# Substitutions in an antibody Fv against a YlxR domain-containing protein

The target was a YlxR domain-containing protein: MSGRTQARACPERTCVGCRERAAKSDLLRVVAIGDECVSDPRGTLPGRGAYVHPAVVCLDQAVRRRAFPRALRSAGALDTEGLRKTLAAPAEATP

The starting Fv, numbered sequentially along each chain, was: VH: QVQLVQSGAEVKKPGASVKVSCKASGYTFTEAQVNWVRQAPGQGLEWMGWIIPKFGKPDYAQKVQGRVTMTADTSTSTAYMDLRSLRSDDTAVYYCARDDFQSKEGGMDVWGQGTTVTVSS VL: DIVMTQTPLSLSVTPGQPASISCKSSQSLLDDDGNMKLYWYLQKPGQPPQLLIYEISNRFSGVPDRFSGSGSGTDFTLKISRVEAEDVGIYYCMQVRAGIYTFGQGTKVEIK

Backbone model:
Amino acid sequence: MSGRTQARACPERTCVGCRERAAKSDLLRVVAIGDECVSDPRGTLPGRGAYVHPAVVCLDQAVRRRAFPRALRSAGALDTEGLRKTLAAPAEATP
Amino acid sequence: QVQLVQSGAEVKKPGASVKVSCKASGYTFTEAQVNWVRQAPGQGLEWMGWIIPKFGKPDYAQKVQGRVTMTADTSTSTAYMDLRSLRSDDTAVYYCARDDFQSKEGGMDVWGQGTTVTVSS
Amino acid sequence: DIVMTQTPLSLSVTPGQPASISCKSSQSLLDDDGNMKLYWYLQKPGQPPQLLIYEISNRFSGVPDRFSGSGSGTDFTLKISRVEAEDVGIYYCMQVRAGIYTFGQGTKVEIK
């Protein structure tokens, strides 16, 4: 999947943090499971998805704006601590 | 090493229940799906459902909805599949399989060795 | 639910010859994000299934390069460029969408 390949009609989504549009492949899909935001990088989990750049700055903006409950149509607050830890960790943590 | 080790073979009568265990090691048990897949003799693979141990909520295939309960014990890193009201057509090898849905690659990439369940009168 | 249909159901191959297995879905596997979650598994005799190909065309770790996957939409193909004795077994395609997994019926590959 990585490389220079550009597909025609590549789907785009809006980052709920910075609110810029980007190719779906540049964004992380996030879903609600229970009261928690869970990363879904392969897009296999059920439910509505929200998209955010995989960067702590965009996550923090989304949390400040309360973007995840709106985008995921959740009635209550969603825990983003696990997602933050995932994004703050070294990329692909497998040395 | 990522590993799934299942409980031993079972012989049951119609109407009974069976509970198959799947003990995980070598990865963060709470953060990945455990899928259950069965295979009747001479037949193909049939997905039965999954659970993410951290959340404890399974998602079942429609065909087995109402007869199956999938649970996880995070203190022992063990997943369980309990199938009730057994019928002869439940005779199969039952597999557990991990799907690390948060990784960028793979699918059901690690499988248990299988548990043979025989239902006979 | 999405139904996955494999053809042929059985294949007898002379060693060193190519093999091709088709998998067709009852509806497009293209999701809202432009991805298709199509996988190939091999179940060797007496063993649990093992992952060969993830997301249509990517070989899983340790899988020989004689295995290749391709396709889009509803039509997918697994090719083995030169079948070897260790390739004997049953091949399954599988899809996942919204947490629901569906296997094809399987294709038994034998050496003649």

All structures and changes in binding described here were computed, and none was measured.

## Light-chain V96D

The first candidate put aspartate in place of light-chain V96, a CDR-L3 residue that rested against target T44. Computed binding went down sharply, and the starting design remained the current lead. The variant could not be placed reliably, but burying a charge in a snug contact probably carried a steep cost.

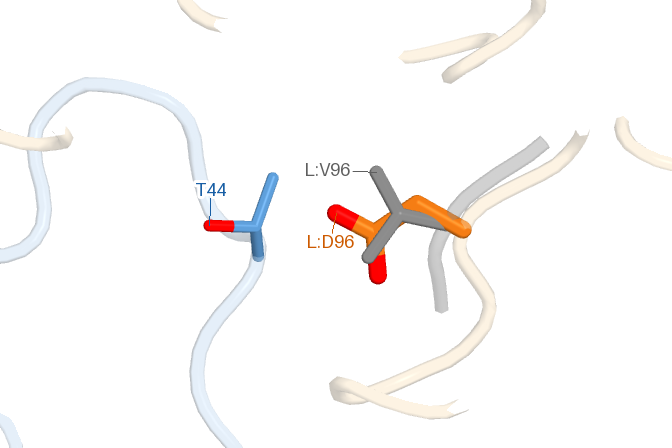
Light-chain V96D laid onto the earlier design's pose beside target T44, with the old side chain in gray, the new one in orange and the target in blue. These views use one predicted model apiece and draw its polar contacts as dashes; the description keeps to bonds found in a majority of the models.

## Light-chain Y39F

Light-chain Y39, in CDR-L1, hydrogen-bonded to target R42. Substituting phenylalanine, which keeps the ring without its hydroxyl, was predicted to weaken binding and was not kept. No dependable pose emerged, although the missing hydrogen bond was the simplest explanation.

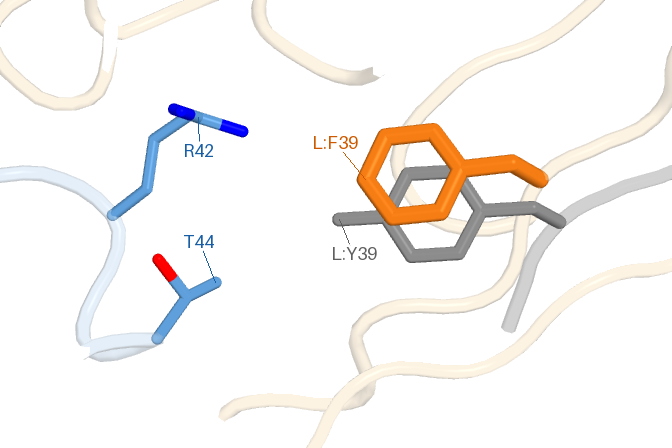
Light-chain Y39F with target R42 and T44.

## Heavy-chain F101Q

In CDR-H3, heavy-chain F101 lay against target V38 and L45. Its replacement by glutamine was strongly disfavored by the calculation, so phenylalanine stayed. The new geometry was uncertain, but a polar amide was presumably a poor partner for these hydrophobic side chains.

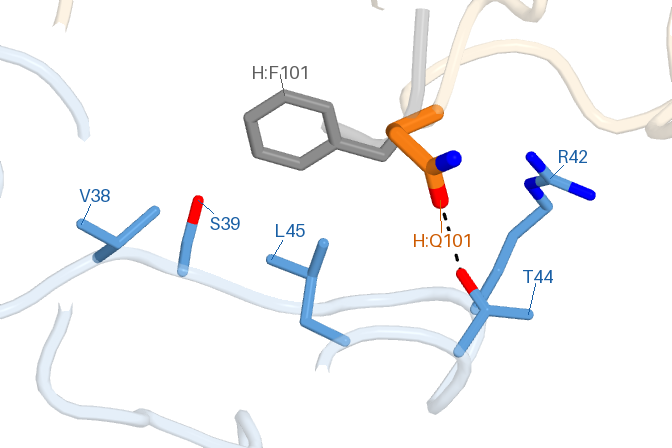
Heavy-chain F101Q among target V38, S39, R42, T44 and L45.

## Heavy-chain D99Q

Heavy-chain D99, also in CDR-H3, formed a salt bridge with target R42. Exchanging it for uncharged glutamine was predicted to be neutral, leaving the current lead in place. Q99 made no consistent target contact, and the Fv adopted a different pose. That rearrangement may have offset the lost bridge, so the bridge could still have mattered in the original pose.

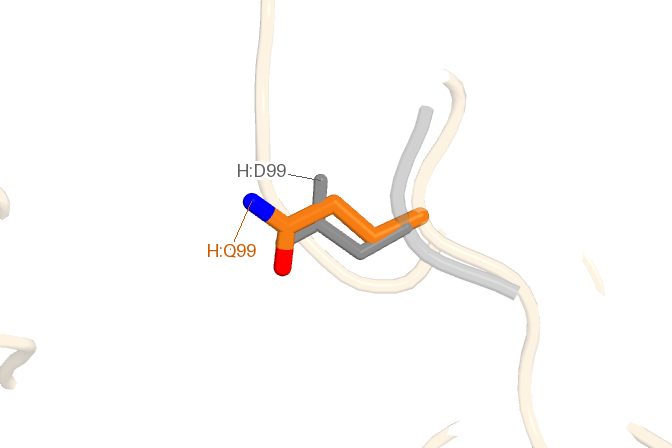
Heavy-chain D99Q, with the old binder laid onto the new pose and no target residue near enough to draw.

## Light-chain D31N

Light-chain D31, in CDR-L1, only grazed target G43. Asparagine, similar in size but uncharged, was predicted to impair binding and was dropped. The variant had no trustworthy pose, and the faint original contact did not explain the loss.

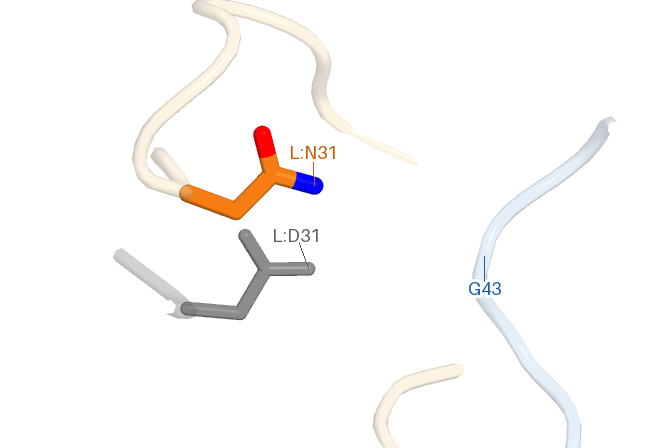
Light-chain D31N beside target G43.

## Heavy-chain Q102S

This candidate shortened heavy-chain Q102, a CDR-H3 residue hydrogen-bonded to target S39, to serine. Computed binding hardly moved, and glutamine was retained.

S102 only brushed target S39 and P41. Elsewhere, light-chain D33 lost its salt bridge to target R29, and light-chain A98 its packing against target P46. The contacts did not reveal why these losses were tolerated.

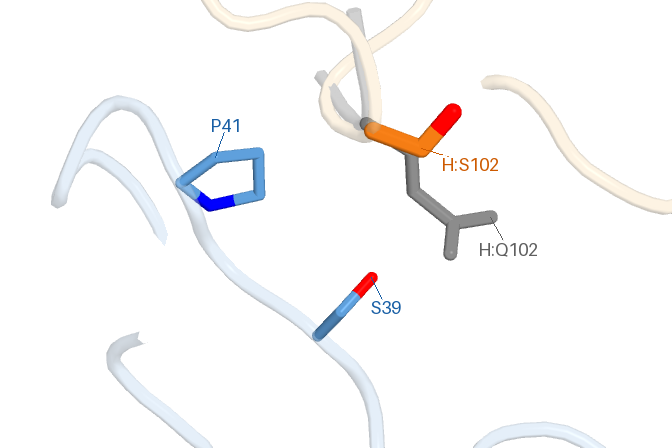
Heavy-chain Q102S with target S39 and P41.

## Light-chain D32L

Light-chain D32, in CDR-L1, made a backbone hydrogen bond to target R13. Leucine here was predicted to be neutral and was not adopted. The bond survived, probably because a main-chain contact depends little on the attached side chain.

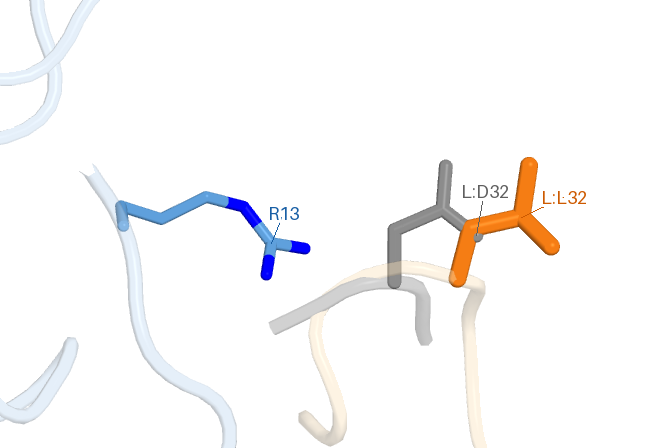
Light-chain D32L next to target R13.

## Heavy-chain D99Y

Heavy-chain D99, the salt-bridge partner of target R42, was next changed to tyrosine. The substitution was predicted to be highly deleterious and was discarded. No reliable pose was found. Since glutamine had been tolerated, losing the charge seemed an insufficient reason, and the bulky ring may have crowded the space around R42.

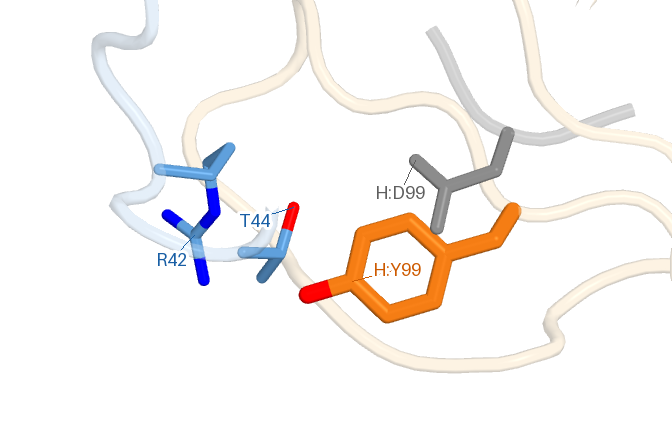
Heavy-chain D99Y with target R42 and T44.

## Light-chain D33E

Light-chain D33, in CDR-L1, formed salt bridges with target R13 and R29, packed against K24 and Y51, and hydrogen-bonded to Y51. Lengthening it to glutamate was predicted to improve binding, and this candidate became the current lead.

E33 kept the contacts with target R29 and Y51, gave up the R13 bridge, and gained a salt bridge and a backbone hydrogen bond with K24. The extra methylene probably let the same charge sit more comfortably within this basic patch.

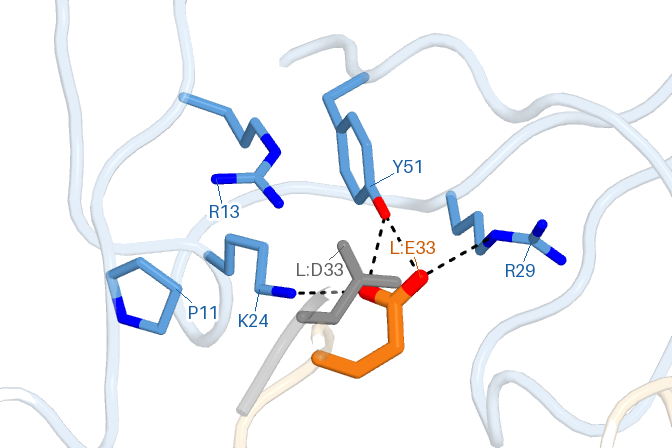
Light-chain D33E among target P11, R13, K24, R29 and Y51.

## Light-chain Y101R

Light-chain Y101, in CDR-L3, had no persistent contact with the target. With arginine in its place, computed binding went up, and Y101R joined D33E in the current lead.

R101 itself only skimmed target T44. However, light-chain E33 gained a hydrogen bond to the backbone of target G49, and light-chain E55 settled against target R42. The benefit may therefore have been indirect, arising from a small adjustment in how the loops met the target.

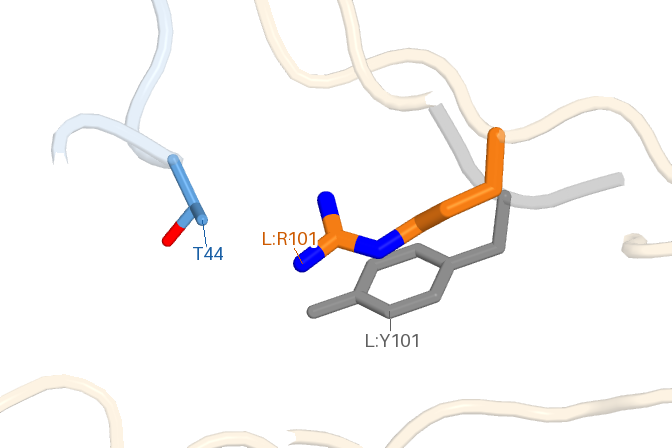
Light-chain Y101R near target T44.

## Light-chain A98D

In the current lead, light-chain A98 of CDR-L3 made only glancing contact with target P46. Aspartate left computed binding about level and was not carried forward. D98 touched P46 just as lightly, suggesting that its charge could stay exposed to water.

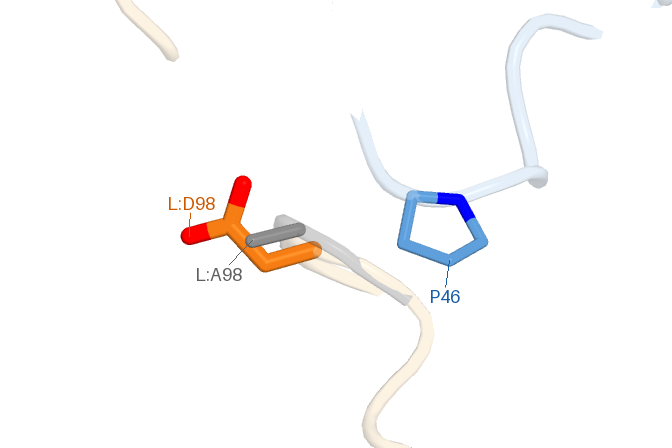
Light-chain A98D beside target P46.

## Heavy-chain D99Y with light-chain D33E and Y101R

Tyrosine was now tried in the updated current lead, where heavy-chain D99 still paired with target R42. It was again predicted to weaken binding severely, and aspartate stayed. The pose was once more unresolved, consistent with a problem of bulk that the light-chain substitutions had not relieved.

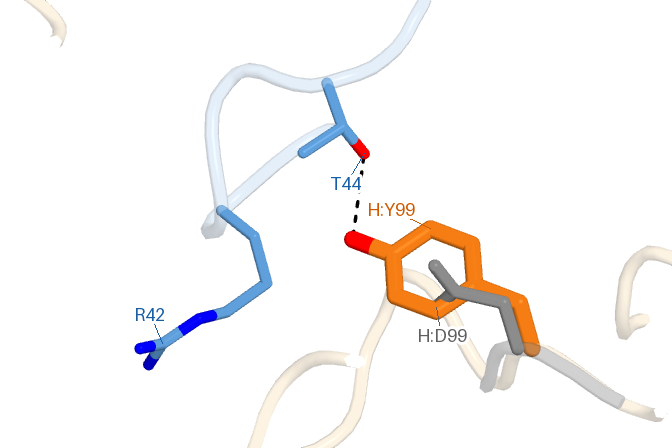
Heavy-chain D99Y alongside target R42 and T44.

## Light-chain K37N

Light-chain K37, in CDR-L1, hydrogen-bonded to the backbone of target R42 and leaned on G43. The change to asparagine was predicted to strengthen binding and was added to the current lead.

N37 preserved the hydrogen bond without the G43 packing. Meanwhile, light-chain A98 regained its packing against target P46, and light-chain G99 recovered a backbone-to-backbone hydrogen bond with target T44. A shorter, neutral side chain may have let CDR-L3 sit closer while removing a positive charge near R42.

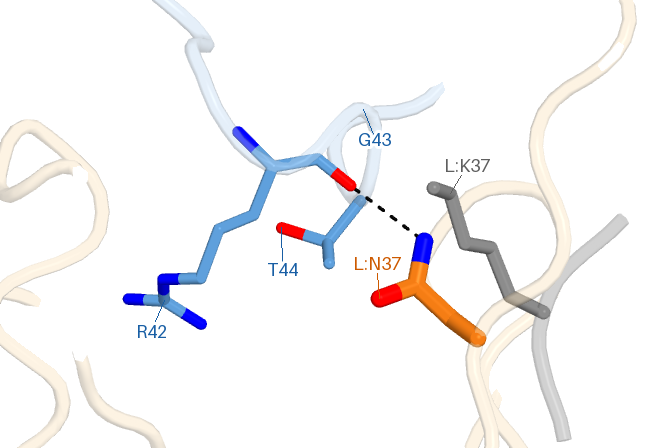
Light-chain K37N with target R42, G43 and T44.

## Heavy-chain E105T

Heavy-chain E105, in CDR-H3, lightly touched target R42, T94 and P95. Threonine was disfavored by the calculation, so the current lead stood. T105 kept only a marginal contact with R42, and light-chain A98 lost its packing against target P46. Glutamate may have offered a longer-range attraction to the arginine even without a salt bridge.

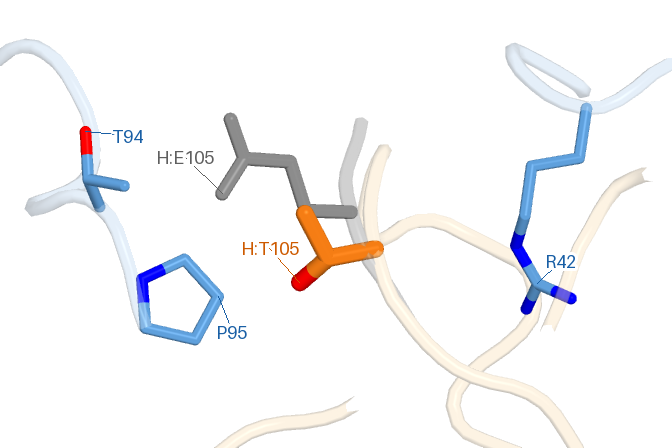
Heavy-chain E105T with target R42, T94 and P95.

## Heavy-chain S103K

Heavy-chain S103, in CDR-H3, made a backbone hydrogen bond to target R42. Substituting lysine was predicted to be neutral, and serine was kept. K103 made the same bond, which likely explained why a longer, charged side chain mattered so little.

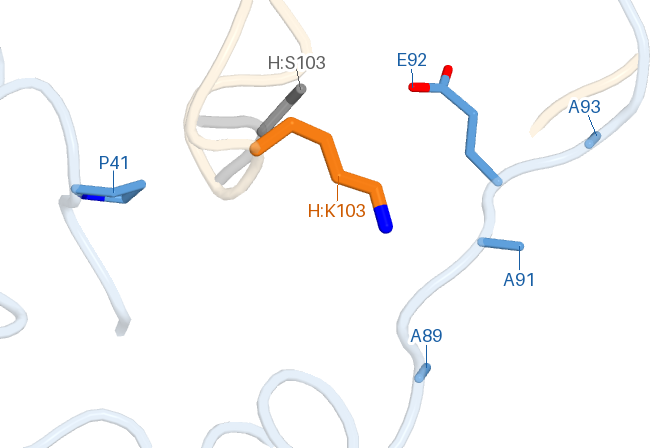
Heavy-chain S103K with target P41, A89, A91, E92 and A93.

## The final design: light-chain D33E, K37N and Y101R

The best design overall carried these three substitutions and was predicted to bind far better than the start, with a confidently modelled interface.

Its sequence was: VH: QVQLVQSGAEVKKPGASVKVSCKASGYTFTEAQVNWVRQAPGQGLEWMGWIIPKFGKPDYAQKVQGRVTMTADTSTSTAYMDLRSLRSDDTAVYYCARDDFQSKEGGMDVWGQGTTVTVSS VL: DIVMTQTPLSLSVTPGQPASISCKSSQSLLDDEGNMNLYWYLQKPGQPPQLLIYEISNRFSGVPDRFSGSGSGTDFTLKISRVEAEDVGIYYCMQVRAGIRTFGQGTKVEIK

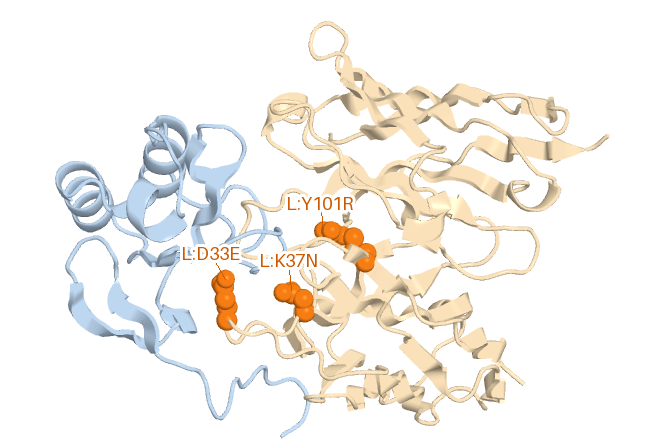
The whole final complex, with the target in pale blue, the binder in pale orange and the side chains that differ from the start as orange spheres.

## What this target wants from a binder

The predictions favored a polar, partly acidic setting for target R42. Heavy-chain D99 supplied a salt bridge, light-chain Y39 a hydroxyl, and heavy-chain D100, S103 and G106 backbone hydrogen bonds. Nearby, asparagine was preferred to lysine at light-chain 37, and glutamate to threonine at heavy-chain 105.

They also favored nonpolar packing, with heavy-chain F101 against target V38 and L45 and light-chain V96 against target T44. Heavy-chain W50 and F55 added aromatic contacts, and heavy-chain K54 paired with target E36, though these positions were never varied. The target's basic patch around R29 was better served by glutamate than aspartate at light-chain 33. Light-chain R101 and D31 were preferred despite little direct contact.

The changes to avoid, by these calculations, were charge or polarity at the tested packing sites, a bulky ring at heavy-chain 99, and removal of the light-chain Y39 hydroxyl or the acids at light-chain 31 and heavy-chain 105. Light-chain 32 and heavy-chain 103, which bonded through their backbones, accepted very different side chains but offered no predicted gain.